# Mutating a minibinder against a bacterial DUF4440 domain-containing protein

Target, a bacterial DUF4440 domain-containing protein: MIYKTKSKLLMVILFCMNSIIINSQTNKTEKMTVEQQNVLNTIEKMTTAFQNKKIDEVMACYEPNAVVVFEPELPISDTNVLKEMFTKMSMLNPIFTYSGHEVFITGNIATHITPWKMTAKAPDGTDIKESGLSIAVLRKQDDGTWLMILDNPHGQFLMNK

Starting minibinder: MLEELEERLKKLLGGLGAKSVTLKLVKYEDNTFYFKATVDDKVFLIEIKGEPDEYERVLEEVDFRLFHEYREHIRRRRKRR

Folding the sequences together gives this model.
Amino acid sequence: MIYKTKSKLLMVILFCMNSIIINSQTNKTEKMTVEQQNVLNTIEKMTTAFQNKKIDEVMACYEPNAVVVFEPELPISDTNVLKEMFTKMSMLNPIFTYSGHEVFITGNIATHITPWKMTAKAPDGTDIKESGLSIAVLRKQDDGTWLMILDNPHGQFLMNK
Amino acid sequence: MLEELEERLKKLLGGLGAKSVTLKLVKYEDNTFYFKATVDDKVFLIEIKGEPDEYERVLEEVDFRLFHEYREHIRRRRKRR
């Protein structure tokens, strides 16, 4: 009896201590709600898949009719063209760095905004360095995941005209 | 194989605003394939080293190079506006 009582008390203390630690870390290291983190997860999954040349996994982060803007003023929504674009660009071995994330959610629509930098290698082996402001719009799916419906990594374009 | 690549390039580069694409093998000389691609009013000359039995790989390299050279071309045009 005494041994079981002490064991239960220790478990309760451990849970309380873990809860305090988890809350403190969440409040200091992440400022996002759970749904905002779910939206960000889609962006991070897509980036990782793209860098690893998993193009079908990249496409799975988009709705079938999503619009992607690989070059300013030239939106693309044809799935086969999108796959080919991602395939060709992945062959440059791009590495992306994001300097922050903003996520805004209204109902089942989210906007993700991030400044990005990218390094890659051109076909002739020269270094490529690019940067921009990515603006993505996502829609919540019936299973609770978020998929992109618009992906425009050139959100800064009109600022530089 | 070349005709199939040309048709794929028409769709792909059409996504980047191209209206017409032709791709020709001009010659094979000194273990080098010489291609001429015409995308609208711009000509691209592409040279790929390879043996005749490597033609599929050579076409993949043409595909890769033409895609990126055309992207650079439209980017330069955009910056001049």

All structures and effects described here are unverified predictions from a structural model, not measurements.

## 1. H68Y

Each candidate is compared with its parent, the best design so far, which at first is the starting minibinder. H68, in the binder's second helix, rests against target L92 and P123.

The short version for H68Y: likely better binding. The tyrosine keeps both contacts and adds target A122, while binder R71 settles against target E71 and M89. The larger ring probably covers this nonpolar patch more fully. This candidate becomes the parent.

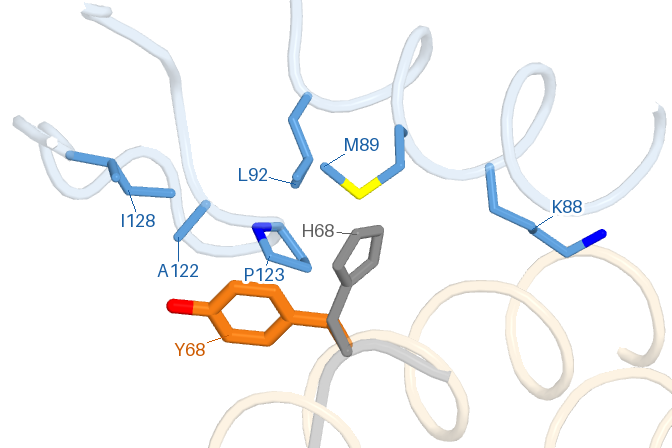
H68Y near target L92, A122 and P123, with the old side chain gray, the new one orange and target residues blue. The close-ups each come from a single predicted structure, whose polar contacts are dashed; the description keeps to bonds found in a majority of the models.

## 2. G15S, N31G, R71I

Binder G15, in the first helix, grazes target L74 and I76, and loop residue N31 has no lasting contact. Binder R71 lies against target E71 and M89 and forms salt bridges with E71 and E130.

With G15S, N31G and R71I, the predicted result is no net effect on binding. S15 meets target I76, while the isoleucine retains only nonpolar contact with target E71. The arginine's salt bridges may be dispensable, or other gains may offset their loss. The parent stays.

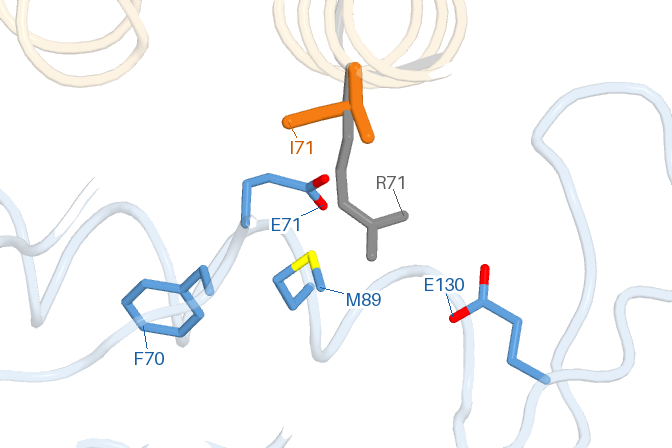
R71I near target E71, M89 and E130.

## 3. L12M, L16I, F67Y

All three binder residues touch target M85. In the first helix, L12 also meets target E84 and K88, and L16 meets E71. In the second, F67 also meets target K88 and M89.

This variant, assessed against the target, shows a large predicted loss in affinity. M12 keeps the leucine's partners, but I16 loses target M85, and both Y67 and binder R71 lose target M89. Poorer coverage of the methionines is a plausible cause, though no single mutation can be blamed. The parent is kept.

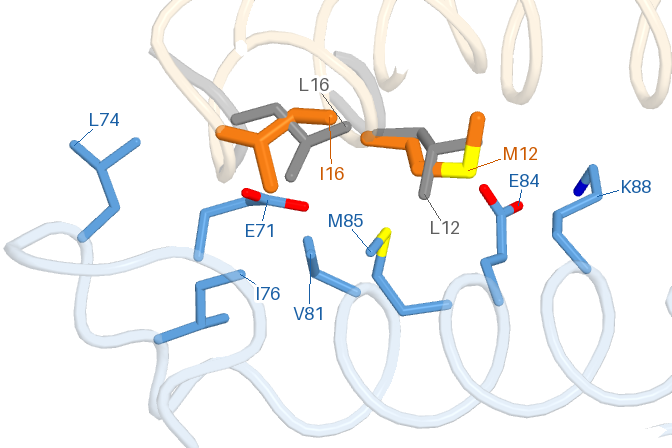
L12M and L16I near target E71, E84, M85 and K88.

## 4. L12K

Binder L12 lies across target E84, M85 and K88, and this time it changes alone.

In the L12K variant, predicted recognition of the target is far poorer. The lysine reaches the same residues and even forms a salt bridge with target E84, but its charge sits close to target K88. Repulsion and the cost of partly burying a charge probably outweigh the new pairing. The mutation is dropped.

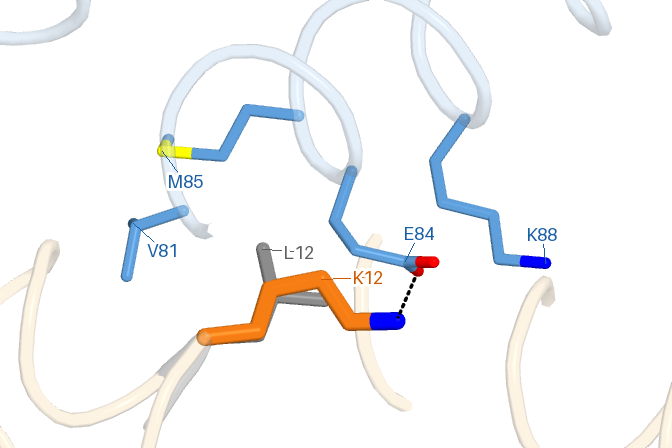
L12K near target E84, M85 and K88.

## 5. K11E, F64W, I74T

Binder K11, in the first helix, brushes target V81. In the second helix, F64 sits against target M91, L92 and P123, and I74 lightly touches target E71 and L74.

The short version for this trio: likely much worse binding. W64 keeps its partners and adds target K88, including a backbone hydrogen bond. However, T74 loses contact, binder R78 leaves target F157, and binder R81 loses its salt bridge with target E73. The bulkier ring might shift the helix, but the other mutations could also be responsible. None is kept.

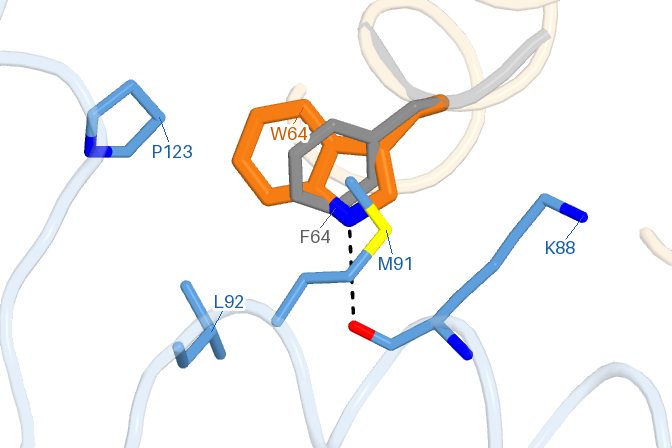
F64W near target K88, M91, L92 and P123, with the old binder laid onto the new pose.

## 6. V58A, R65I, F67W

These positions all lie in the binder's second helix. V58 and R65 have no lasting contact with the target, while F67 rests on target M85, K88 and M89.

The binder is changed by V58A, R65I and F67W, and what follows for predicted binding is enhancement. W67 extends to target L92, I65 grazes target P123, and binder Y68 gains target I128. Binder R71 gives up target M89 and its salt bridge with E71. Broader nonpolar coverage probably pays for those losses, although the credit cannot be divided. All three mutations enter the new parent.

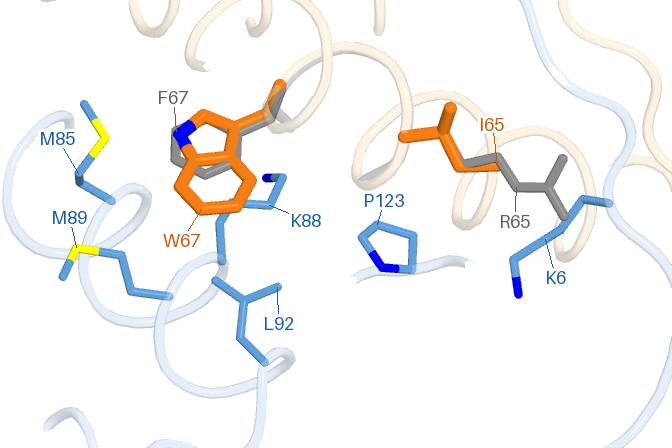
F67W and R65I near target M85, M89, L92 and P123, with the old binder laid onto the new pose.

## 7. K42P

K42, in the binder's third strand, makes no regular contact with the target.

Variant K42P, set against the target, shows essentially no change in predicted affinity. Proline often disrupts strands, but here it stays clear of the interface and leaves the contacts as they were. The parent remains.

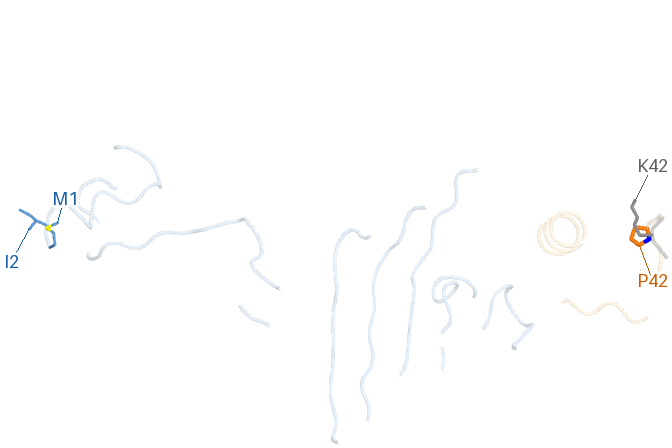
K42P with target M1 and I2.

## 8. K42N, R71K, I74V

Binder K42 is outside the interface, binder R71 leans on target E71, and binder I74 skims target E71 and L74.

In this variant, modelled recognition of the target is poorer. K71 forms a salt bridge with target E71, but binder R75 loses its own bridge and packing there, and V74 only grazes target L74. The lysine may simply displace a better partner for the glutamate, though its effect is not isolated. The candidate is set aside.

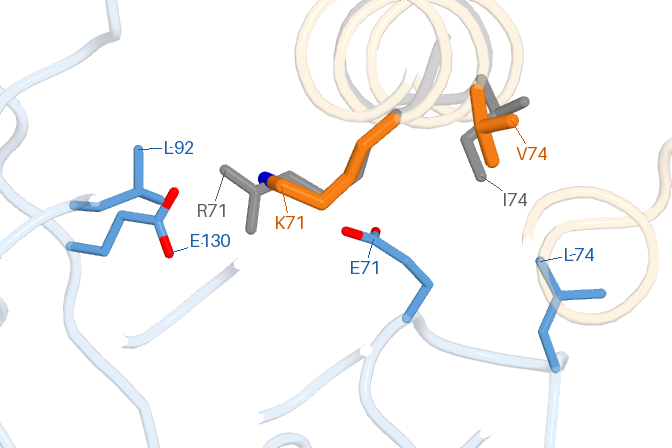
R71K and I74V near target E71, L74 and E130.

## 9. R8N, I46E, Y68V

R8, in the binder's first helix, pairs with target E84 close to K88. Binder I46, in the third strand, has no target partner, while Y68 covers target L92, A122, P123 and I128.

The short version for these mutations: likely worse binding. N8 loses the salt bridge, E46 makes no contact, and V68 reaches only target P123. The result fits a preference for a large ring at position 68, but the lost bridge or the new charge in the strand could contribute. The parent stays.

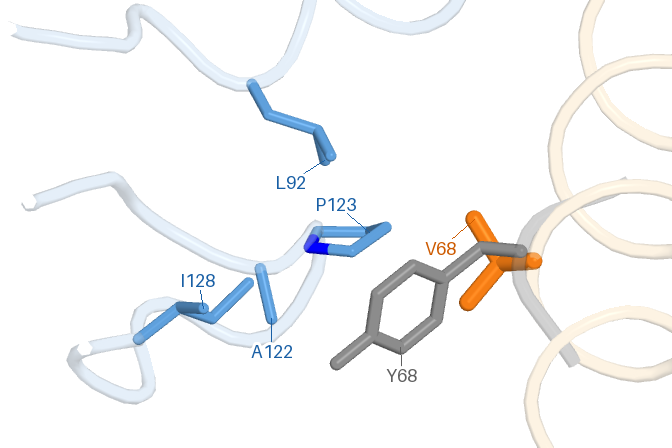
Y68V near target L92, A122, P123 and I128.

## 10. F64I

The ring of binder F64 contacts target M91, L92 and P123.

Changing the binder by F64I has no net effect on computed binding. The isoleucine keeps target M91 and trades L92 and P123 for K88. A sizeable aliphatic side chain apparently serves about as well as the ring. With no gain, the parent retains F64.

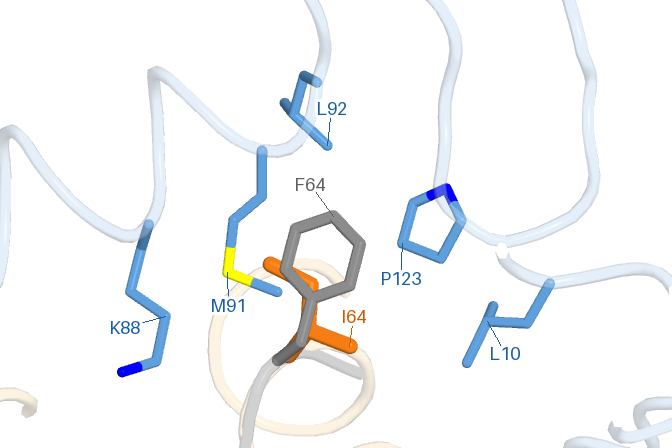
F64I near target K88, M91, L92 and P123.

## 11. L12V, L16V, R71H

Binder L12 touches target E84, M85 and K88, and L16 touches target E71 and M85. Binder R71 also lies against target E71.

Assessed against the target, this variant shows a large loss in predicted affinity. V12 reaches only target E84, V16 shifts to target L74, and the salt bridges from binder R8 to target E84 and binder R75 to target E130 disappear. H71 picks up target M85, but this apparently cannot compensate. Valine is probably too short to stand in for the leucines. The candidate is dropped.

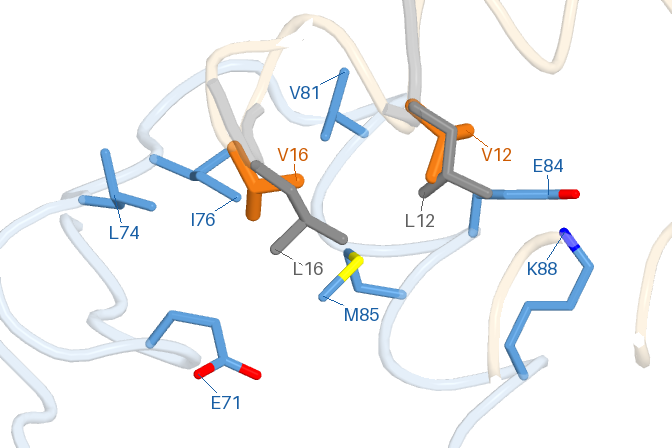
L12V and L16V near target L74, E84, M85 and K88.

## 12. D63E

D63, in the binder's second helix, rests against target K88 and forms a salt bridge with it, close to the like charge of target E84.

In the D63E variant, predicted recognition of the target is intact. Glutamate preserves these interactions, although binder R8 loses its bridge to target E84 and moves away from K88. Either acid seems to suit the lysine, and the R8 bridge looks nonessential. The parent keeps D63.

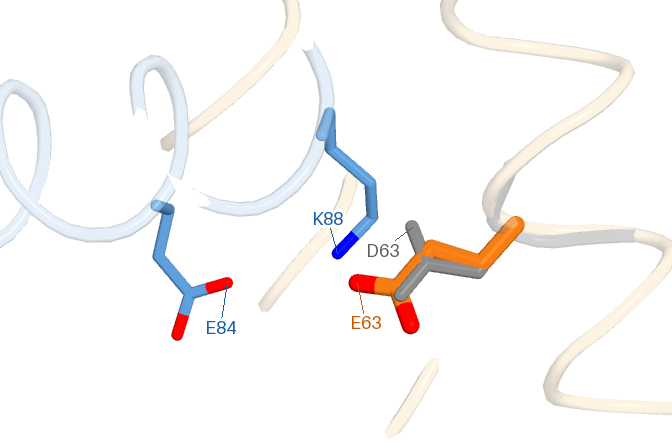
D63E near target E84 and K88.

## 13. G15D, I48E, D63S

Binder G15 skims target L74 and I76, strand residue I48 has no target partner, and D63 pairs with target K88.

The short version for this set: likely worse binding. D15 places a charge against the nonpolar target residues I76 and V81, and S63 offers target K88 only a hydrogen bond. E48 makes no contact but might disturb the binder's fold. Any of these could explain the loss, and none is carried forward.

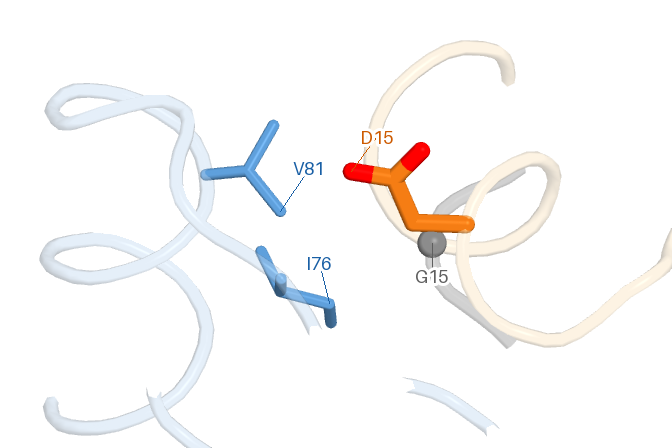
G15D near target I76 and V81.

## 14. L12W, G17V, I46W

Binder L12 spans target E84, M85 and K88. Neither G17, in a loop, nor I46, in the third strand, has a lasting target contact.

When the binder takes these mutations, what follows is severe impairment of predicted binding. W12 loses target K88, V17 grazes target L74, and W46 makes no contact. Binder L16 and W67 both lose target M85, suggesting that the bulky W12 crowds them away, although it is not tested alone. The parent is kept.

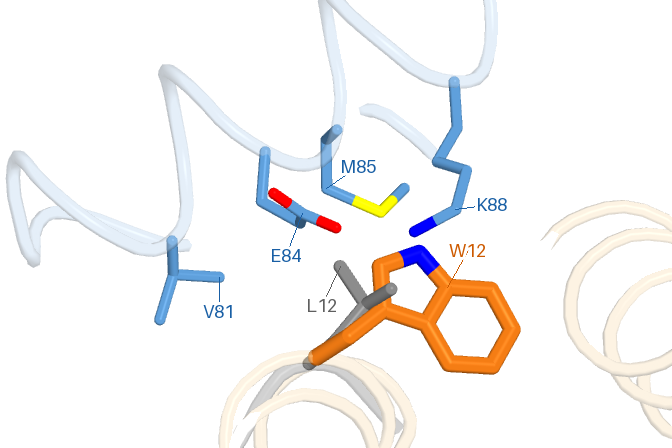
L12W near target E84, M85 and K88.

## 15. V43I

V43 sits in the binder's third strand, away from the target.

Variant V43I shows no appreciable change in computed affinity. Isoleucine also suits a strand and likewise makes no target contact, so little effect is understandable. The parent is unchanged.

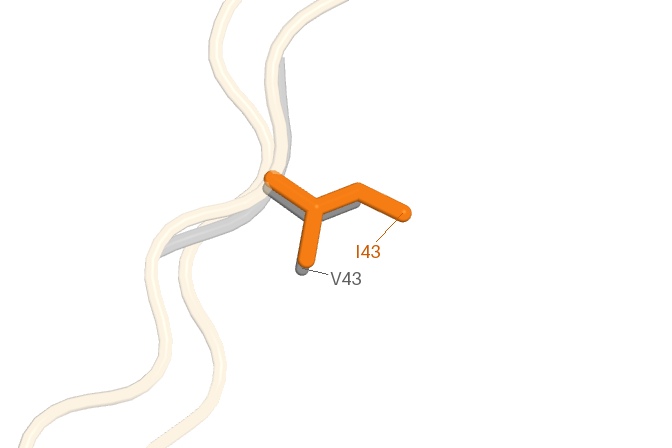
V43I, with no target residue close enough to be drawn.

## 16. F64G

Binder F64 lies against target M91, L92 and P123, and glycine removes its side chain entirely.

In the F64G variant, predicted recognition of the target is poorer. G64 merely brushes target K88, leaving the nonpolar patch without its partner, and glycine may also loosen the helix. Since isoleucine is tolerated, the position seems to need hydrophobic bulk more than aromaticity. F64 stays.

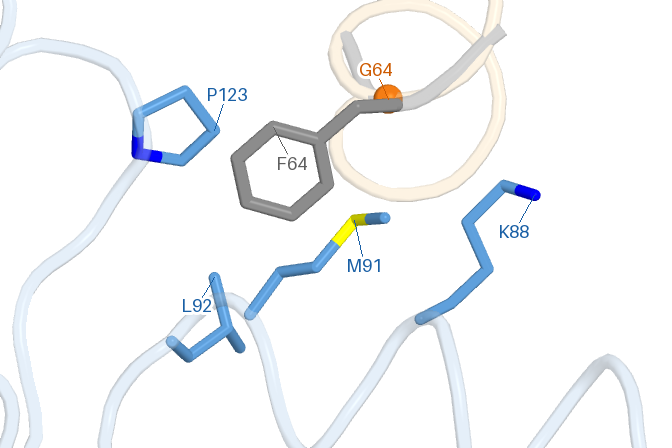
F64G near target K88, M91, L92 and P123.

## 17. L16I, K42T, I65L

Binder L16 touches target E71 and M85, K42 is outside the interface, and I65 grazes target P123.

The short version for this combination: likely worse binding. T42 makes no contact and L65 sits more firmly on target P123, but I16 again loses target M85, and binder Y68 loses target I128. Both candidates containing L16I fare worse, hinting that leucine's shape matters, though the mutation never appears alone. The parent remains.

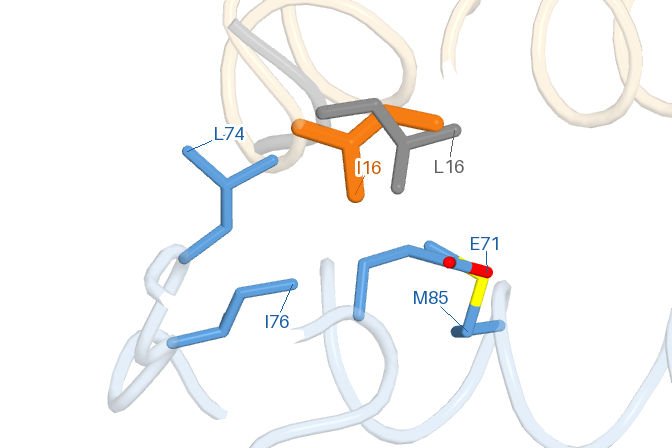
L16I near target E71 and M85.

## 18. R76I

R76, in the binder's second helix, has no persistent contact with the target.

The binder is changed by R76I, with no net effect on predicted binding. The isoleucine finds no partner either, which probably explains why removing the charge matters little. The mutation is not adopted.

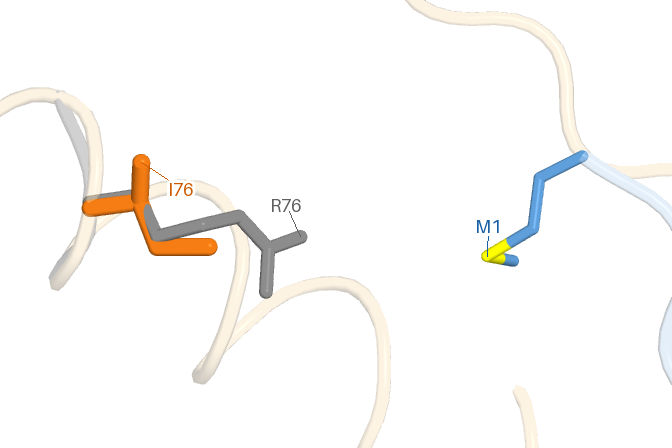
R76I with target M1.

## The resulting design

The best design is candidate 6, carrying V58A, R65I, F67W and H68Y. It is predicted to bind far better than the start, and its interface is modelled with confidence.

Final minibinder: MLEELEERLKKLLGGLGAKSVTLKLVKYEDNTFYFKATVDDKVFLIEIKGEPDEYERALEEVDFILWYEYREHIRRRRKRR

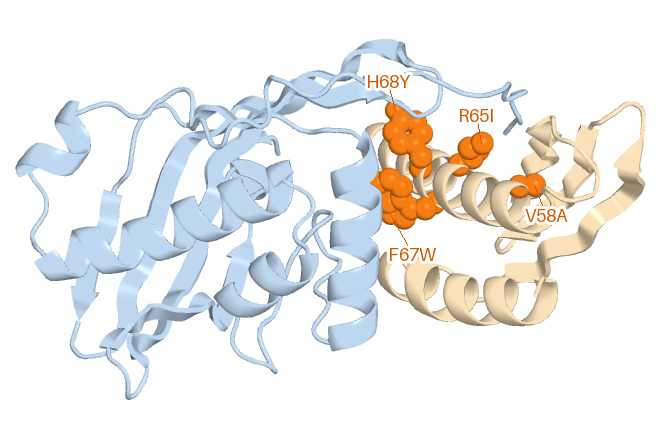
The whole final complex, with the target pale blue, the binder pale orange and side chains that differ from the start as orange spheres.

## What this target wants from a binder

The predictions favor broad nonpolar coverage of the target helix bearing M85, M89, M91 and L92, extending to A122, P123 and I128. On the binder, they favor tyrosine at 68, tryptophan at 67 (introduced only alongside other mutations), and phenylalanine or isoleucine at 64. Leucines at binder positions 12 and 16 appear well matched to target M85, and every candidate replacing either fares worse.

Around this core, the preferred design has an acid at binder position 63 facing target K88. Binder R75, R78 and R81 complement target E71, E130 and E73, though these arginines are never mutated. The salt bridges of binder R8 and R71 appear more expendable.

The predictions argue against lysine at binder position 12 and glycine at 64. More tentatively, they discourage resizing the leucines, shrinking Y68, or putting charge at position 15 or in place of the strand's isoleucines. An added salt bridge or hydrogen bond does not by itself improve predicted binding, and single mutations outside the interface bring no computed gain.